Interviewer: Which residue stands out at this site?

Designer: An arginine on a helix of the target, the DNA-binding transcriptional repressor MarR from the Bacteroidota/Chlorobiota group. Two aromatic rings and an aspartate from the starting minibinder gather around it. All structures and binding effects here are computed, and none has been checked by experiment.

Interviewer: The target sequence is: MFSMKTSENIISDYFSNLEFTLKSYKKHLSSIFDKSSILITPDQWQVLDIIVNHKDIKYSEIAVISGKDIASVNRIIDLLNQKGYVSRQTDPNNRRRVILGVSNDGVKIHKRAGELINIESKKLLDGFKEKRIIKAGKDV

The 89-residue starting binder is: QSLLYDLVLEALFDDYDEEGREASRAYLRAQGYTDDAIYGNGDPPEYNEMYDQVAERFLAWAEREGIPLSADNVDEAARRFKEAEKAAQ

The predicted pose of the binder on its target:
């Protein structure tokens, strides 16, 4: 019974479609990364990108900028550290402060993955113009 | 080396909705991880070897179920695994 939608239901469906599209796009990027021997996920790249672009950033600020909860941010930073892309150092004068850095390998993988993301994002934008993928928002 | 393991971790622990996030937190608490590490109240966050232990249990479970894990099915497989883990507790 789809014809019974209210404006609230139409808005909720719009956001559900955006969420599905984002998940599908991230799966596509993961496939491209794997084929290119880029052994980080798009979510890991997003966190790495934030660290590259924000000196002295805190875990909580990464969570806000990325839209990820703090547990996910913690896990991702642990993985990036294990891969040798991100360094962590506790401030000896304030053990609640963690100093995050990016290694030379981290800079290289950030650039390589970023170039592929730019290519795929351009393809998505071109497809969006031609197919009007977010038509549901237009019909509200 | 491949991305499959990282995708497994994301499927098990990284959720976009509150229901999924609460399930991930429940797993971390059940494995003895502190709230300081889970929520960032402690700084620096503690490494939690439990991520690897849960992932290894999931991989063993998927093998027993005959599920060839991939990017396309890992989210649904993780959901089924979490249901099976709850039933076993």
């Amino acid at each position: 019974m789809f014809s019974m939608k209210t404006s609230e239901n139409i808005i909720s469906d719009y956001f559900s479609n955006l969420e599905f599209t984002l998940k599908s796009y991230k799966k596509h990027l993961s496939s491209i990364f794997d084929k290119s021997s880029i052994l980080i996920t798009p979510d890991q790249w997003q966190v790495l990108d934030i660290i590259v672009n924000h000196k002295d950033i805190k875990y909580s600020e990464i969570a806000v900028i990325s839209g990820k909860d703090i547990a996910s941010v913690n896990r991702i930073i642990d993985l990036l550290n294990q891969k040798g892309y991100v360094s962590r150092q506790t401030d000896p004068n304030n053990r609640r402060r963690v100093i995050l850095g990016v290694s030379n390998d981290g800079v290289k993988i950030h650039k390589r993955a970023g170039e592929l993301i730019n290519i795929e994002s351009k393809k998505l934008l071109d497809g969006f113009k031609e197919k009007r993928i977010i038509k549901a928002g237009k019909d509200v | 080396q491949s991305l499959l393991y990282d995708l497994v971790l994301e499927a098990l622990f990284d959720d976009y909705d509150e229901e999924g996030r609460e399930a991930s937190r429940a797993y971390l608490r059940a494995q003895g991880y502190t709230d300081d590490a889970i929520y960032g109240n402690g700084d620096p966050p503690e490494y939690n070897e439990m991520y690897d232990q849960v992932a290894e249990r999931f991989l063993a479970w998927a093998e027993r179920e005959g599920i060839p894990l991939s990017a396309d099915n890992v989210d649904e497989a993780a959901r089924r695994f979490k249901e099976a883990e709850k039933a076993a507790q």

What happens with lysine in place of Glu10, in the binder's first helix?

Designer: It is predicted to be very harmful. Glu10 hydrogen-bonds to the target's Thr41 and lies near its Asp43. A positive charge might seem to suit that acidic neighbour, but the model finds no reliable placement for this mutant.

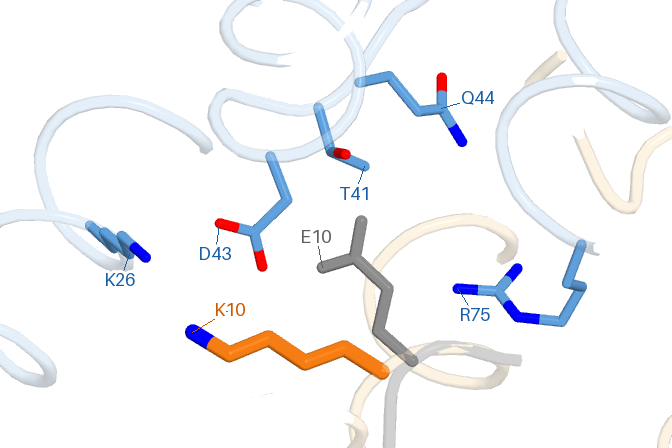
Lysine (orange) in place of Glu10 (gray), overlaid on the earlier pose, with target residues including Thr41 and Asp43 in blue. These views use one predicted model apiece and draw its polar contacts as dashes; the text goes by what most predictions agree on, which may be fewer bonds.

Interviewer: And arginine in place of Tyr47, in the binder's fourth helix?

Designer: That is predicted to boost binding greatly. Tyrosine rests against the target's Asp78, whereas arginine forms a salt bridge with it and lies along Asn74. The charge pairing probably outweighs repulsion from the target's nearby Arg88. Binder residues Pro44 and Asn48 also gain contacts, with Arg88 and Asp78 respectively. This becomes the working design.

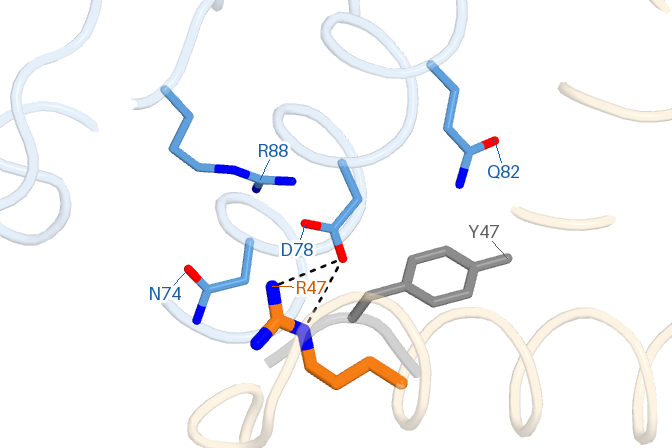
Arginine in place of Tyr47, with target residues Asn74, Asp78 and Arg88.

Interviewer: What about leucine in place of Asn48, next door?

Designer: The mutant is a better predicted binder, and the swap stays. Asparagine touches the target's Asp78 and hydrogen-bonds to its Gln82; leucine only grazes them. However, the binder's Tyr51 now meets Asp78 and hydrogen-bonds to it, so the benefit may be indirect.

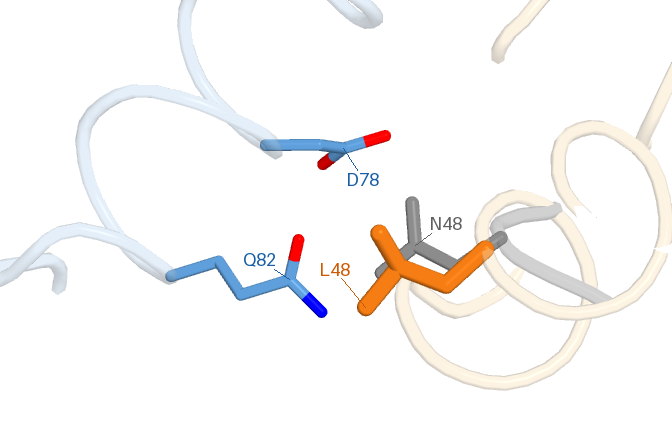
Leucine in place of Asn48, with target residues Asp78 and Gln82.

Interviewer: Leucine in place of Asp14, in the loop after the first helix?

Designer: That is predicted to diminish binding. Aspartate makes a salt bridge with the target's Arg75, the arginine I began with, and a hydrogen bond with its Ser72. Leucine trades both for contact with the target's Asp43. Removing the repulsion between the two aspartates apparently doesn't repay that loss.

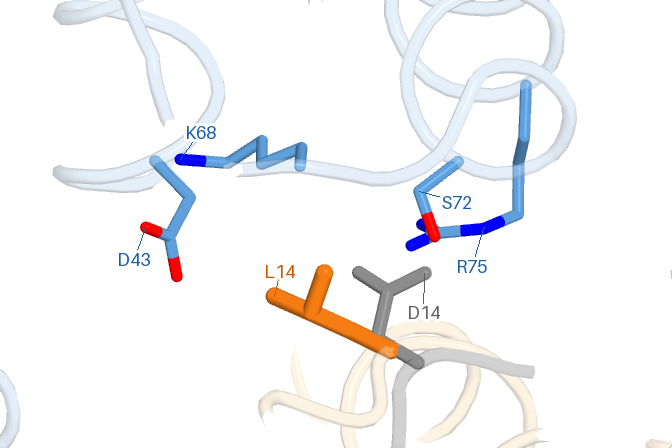
Leucine in place of Asp14, with target residues Asp43, Ser72 and Arg75.

Interviewer: How does glutamine in place of Glu10 fare?

Designer: It is predicted to be tolerated, with no clear gain, so glutamate stays. Glutamine only brushes the target's Thr41, Asp43 and Arg75. Losing the Thr41 hydrogen bond may be offset by shedding a negative charge near Asp43.

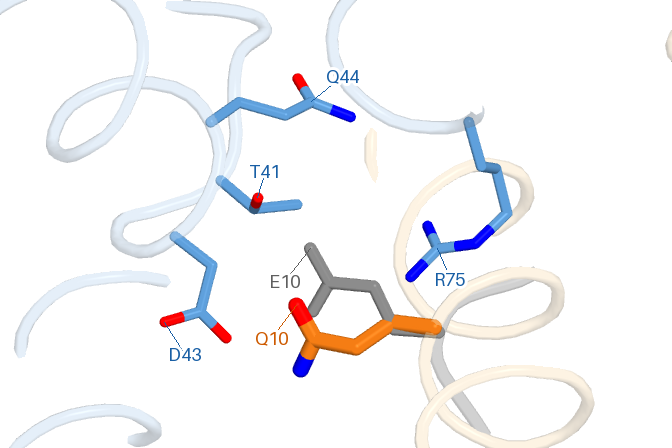
Glutamine in place of Glu10, with target residues Thr41, Asp43 and Arg75.

Interviewer: And phenylalanine in place of Leu9, in the same helix?

Designer: By the model, that mutant is far less likely to bind. Leucine makes a hydrophobic contact with the target's Leu79. With phenylalanine, no dependable complex emerges; perhaps the rigid ring doesn't fit there.

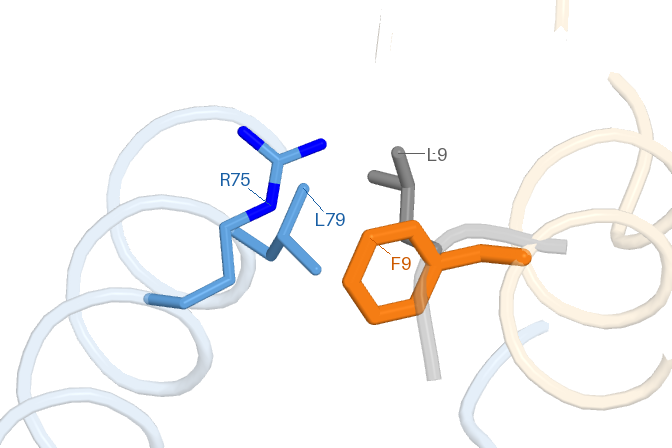
Phenylalanine in place of Leu9, with target residues Arg75 and Leu79.

Interviewer: What does asparagine in place of Gly40, in a binder loop, do?

Designer: It gives a poorer predicted binder. Glycine's backbone hydrogen-bonds to the target's Asn74. The new residue hardly reaches Asn74, and the backbone bond passes to the binder's Tyr39. Glycine may permit a loop shape that suits this surface better.

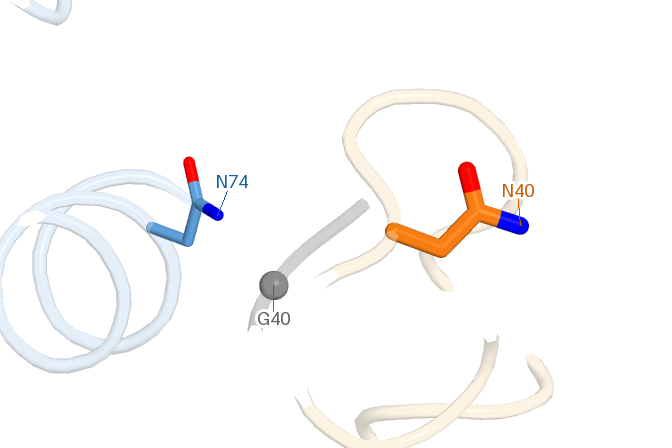
Asparagine in place of Gly40, beside the target's Asn74.

Interviewer: Take three loop swaps together: histidine in place of Ser2, serine in place of Asp14 and isoleucine in place of Asp72.

Designer: The combination is predicted to be severely damaging. In the working design, Ser2 skims the target's Asp34 and Leu39, Asp14 engages its Ser72 and Arg75, and the binder's Asp72 makes a backbone hydrogen bond to the target's Lys27. The mutant can't be placed with confidence. Losing the Asp14 salt bridge may contribute, but no single swap can be blamed.

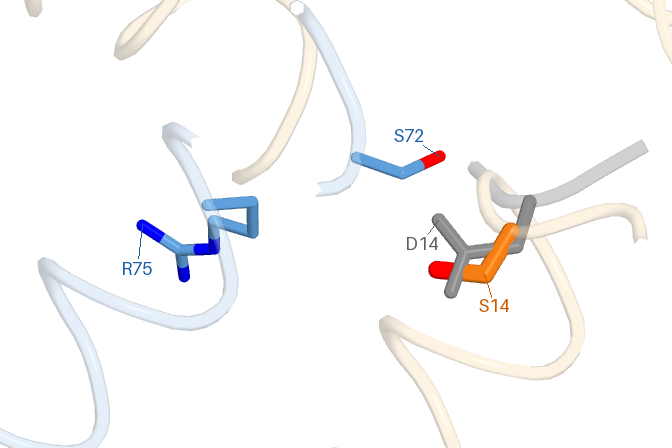
Serine in place of Asp14, with target residues Ser72 and Arg75.

Interviewer: Lysine in place of Leu3, early in the first helix?

Designer: That is predicted to be harmful. Leucine lies against the target's Ser30, Asp34, Leu39 and Ile40. Lysine still touches the last two, reaches Thr41, and adds hydrogen bonds to Ser30 and a salt bridge to Asp34. Those contacts don't explain the decline, though drawing a charge out of water beside a hydrophobic patch may be costly.

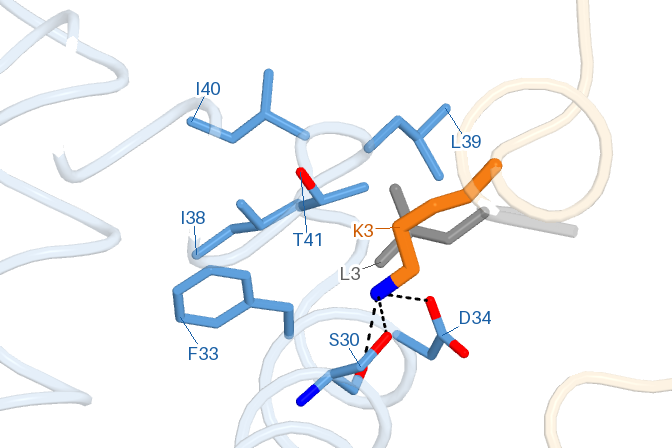
Lysine in place of Leu3, with target residues Ser30, Asp34, Leu39 and Ile40.

Interviewer: What about tyrosine in place of Phe13, in the first helix, with glutamine in place of Arg47 and valine in place of Leu48?

Designer: This is a much poorer predicted binder. Tyrosine keeps phenylalanine's contact with the target's Arg75 and reaches its Leu79, but loses a backbone hydrogen bond to Arg75. Glutamine holds no lasting contact, and valine only grazes the target's Gln82. The binder shifts, and its Asp14 loses the bond to the target's Ser72. The missing salt bridge to the target's Asp78 is a plausible cause, though these swaps aren't separated.

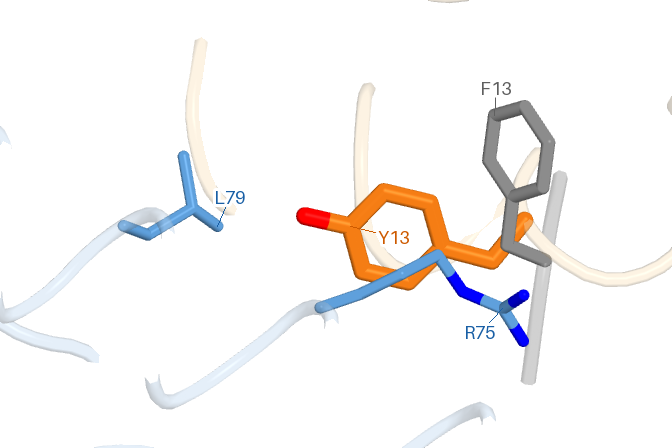
Tyrosine in place of Phe13, with target residues Arg75 and Leu79.

Interviewer: Glutamine in place of Tyr51, in the fourth helix?

Designer: It is predicted to diminish binding sharply. Tyrosine lies against the target's Arg75 and Asp78 and hydrogen-bonds to the latter. Glutamine retains only the Arg75 contact, and probably offers it less surface than a ring does.

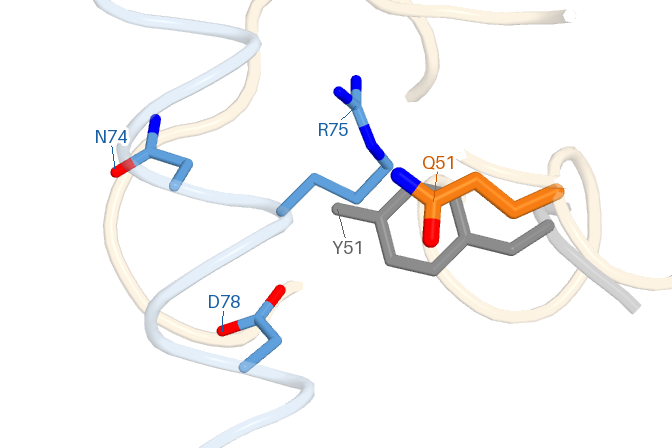
Glutamine in place of Tyr51, with target residues Asn74, Arg75 and Asp78.

Interviewer: And phenylalanine in place of Tyr51?

Designer: That is predicted to be harmful too, though less so. The ring still meets the target's Arg75, but contact with Asp78 goes with the hydroxyl. Together, these mutants suggest that both ring and hydroxyl contribute.

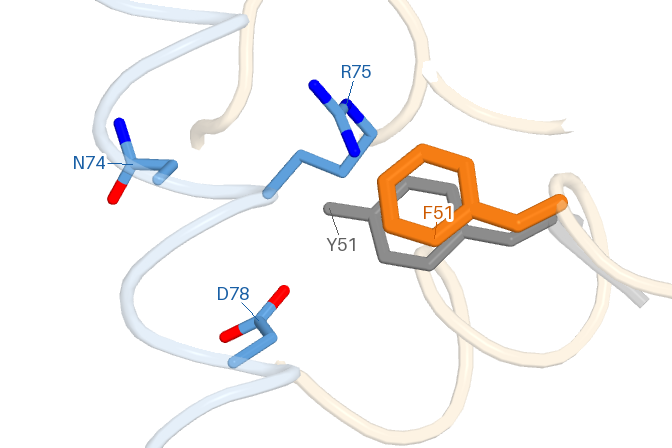
Phenylalanine in place of Tyr51, with target residues Asn74, Arg75 and Asp78.

Interviewer: Now methionine in place of Tyr16, threonine in place of Ser24 and serine in place of Thr34?

Designer: The set is predicted to be advantageous, and all three join the working design. At loop position 16, tyrosine touches the target's Lys23, while methionine touches its Glu19. Binder positions 24, in the second helix, and 34, in a loop, have no persistent target contact before or after. The contacts don't reveal which swap helps.

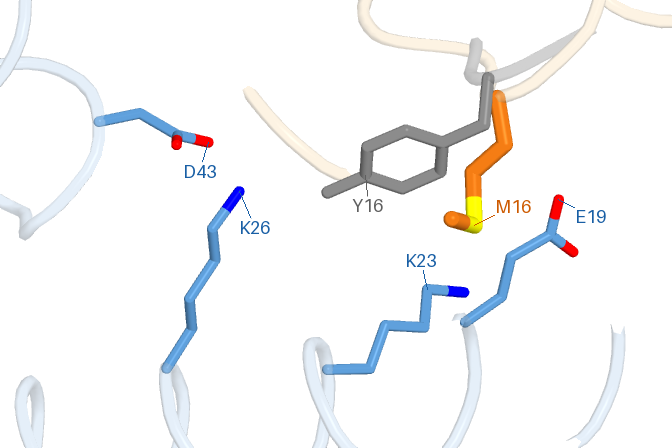
Methionine in place of Tyr16, with target residues Glu19 and Lys23.

Interviewer: How about leucine in place of Glu10?

Designer: The model makes it much less likely to bind, and yields no trustworthy pose. Leucine's side chain cannot hydrogen-bond to the target's Thr41 as glutamate does. Given the glutamine and lysine results, this position seems to need polarity without positive charge.

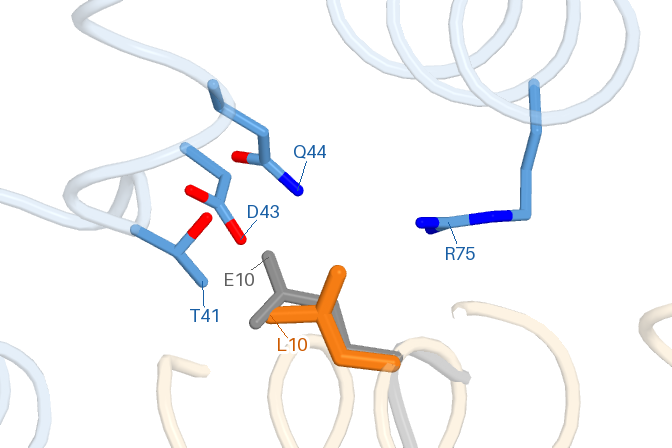
Leucine in place of Glu10, overlaid on the earlier pose, with target residues Thr41, Asp43 and Gln44.

Interviewer: Alanine in place of Leu3?

Designer: That is predicted to be damaging. Leucine covers the target's Ser30, Leu39 and Ile40, while alanine merely skims its Asp34. The binder's Asp6 also loses its hydrogen bond to the target's Gln44, so leucine's bulk may help seat the helix.

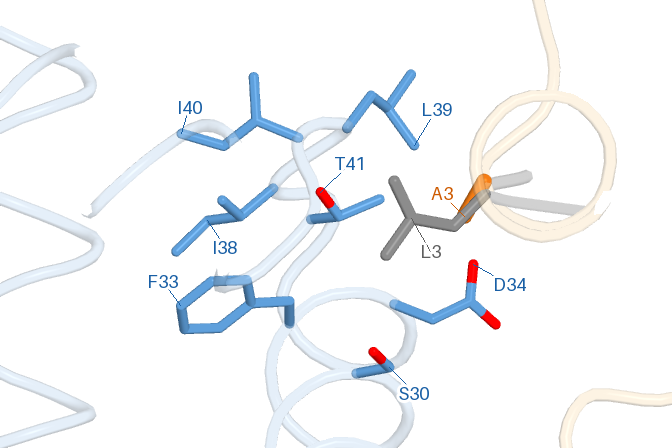
Alanine in place of Leu3, with target residues Ser30, Asp34, Leu39 and Ile40.

Interviewer: And alanine in place of Leu9?

Designer: It makes a far poorer predicted binder. Contact with the target's Leu79 disappears, leaving a faint touch on Arg75. A methyl group seems too short to span the gap.

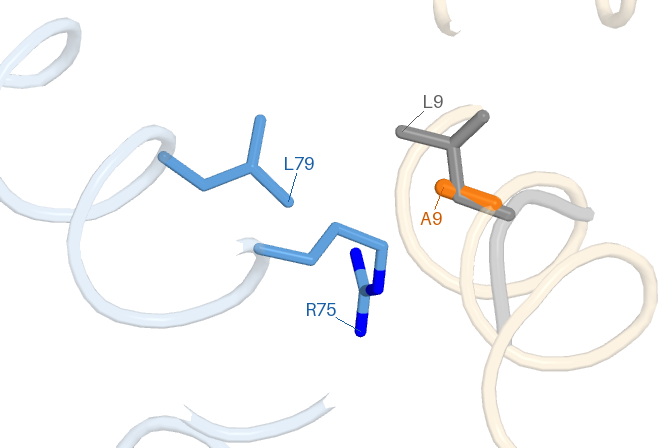
Alanine in place of Leu9, with target residues Arg75 and Leu79.

Interviewer: What of glutamine in place of Leu9?

Designer: That is predicted to be very harmful, with no convincing bound arrangement. Glutamine is close to leucine in size, but would offer a polar amide to the target's Leu79. With phenylalanine and alanine also disfavored, both shape and hydrophobicity appear to matter.

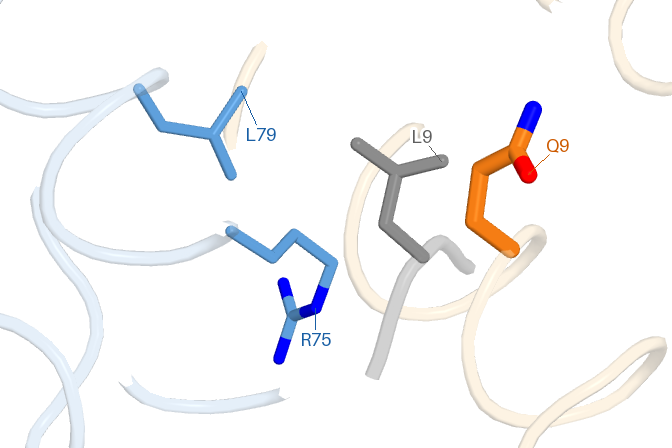
Glutamine in place of Leu9, overlaid on the earlier pose, with target residues Arg75 and Leu79.

Interviewer: Suppose the binder has lysine in place of Leu3, histidine in place of Arg21 and glutamine in place of Tyr51.

Designer: It is far less likely to bind, by the model, which cannot settle on a pose. The swaps alter the partners of the target's Leu39 and Ile40, its Arg75 and Asp78, and its Asp69, which Arg21 touches from the binder's second helix. The lysine and glutamine are each predicted to be harmful alone; histidine's share is unknown.

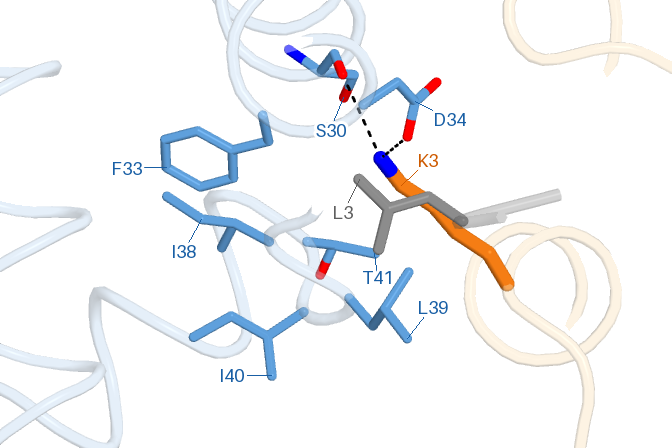
Lysine in place of Leu3, with target residues Ser30, Leu39 and Ile40.

Interviewer: And tyrosine in place of Arg47, restoring the starting residue?

Designer: That is predicted to diminish binding greatly. Tyrosine still touches the target's Asn74, but a hydrogen bond replaces the salt bridge to Asp78. The binder's Phe13 and Pro44 also lose contact with the target's Arg75 and Arg88. A salt bridge gained between binder Arg25 and target Asp69 apparently can't compensate, so arginine stays.

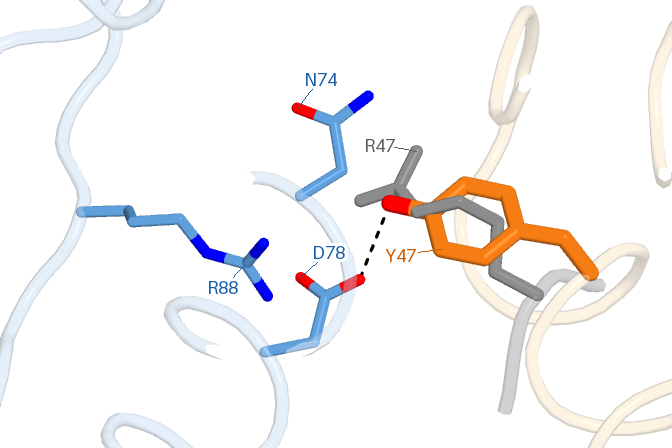
Tyrosine in place of Arg47, with target residues Asn74, Asp78 and Arg88.

Interviewer: Which design comes out best overall?

Designer: The one with arginine in place of Tyr47, leucine in place of Asn48, methionine in place of Tyr16, threonine in place of Ser24 and serine in place of Thr34. It is a far better predicted binder than the start, with a confidently modelled interface.

Its sequence is: QSLLYDLVLEALFDDMDEEGREATRAYLRAQGYSDDAIYGNGDPPERLEMYDQVAERFLAWAEREGIPLSADNVDEAARRFKEAEKAAQ

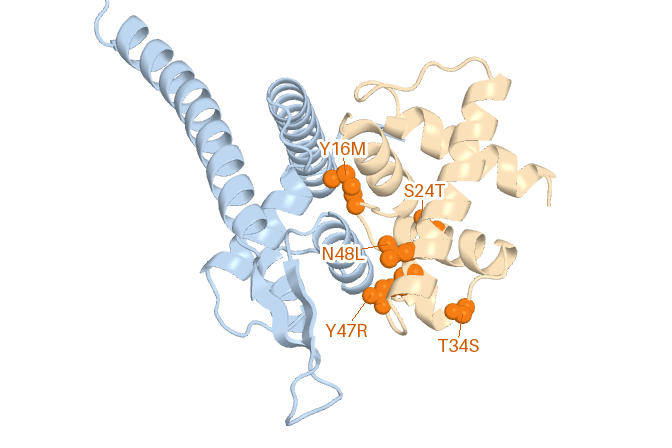
The final complex, with the target pale blue, the binder pale orange and side chains that differ from the start as orange spheres.

Interviewer: So what does this target want from a binder?

Designer: The predictions favor surrounding the target's Arg75 and Asp78 with complementary charges and rings: arginine at binder position 47, tyrosine at 51 and aspartate at 14. They favor leucine at 9 against the target's Leu79, leucine at 3 against its Leu39 and Ile40, leucine over asparagine at 48, and glycine in the loop at 40. Position 10 accepts glutamate or glutamine.

They argue against lysine or leucine at 10, a small, aromatic or polar residue at 9, and shrinking or charging position 3. They also discourage giving up either the salt bridge or the tyrosine hydrogen bond to the target's Asp78.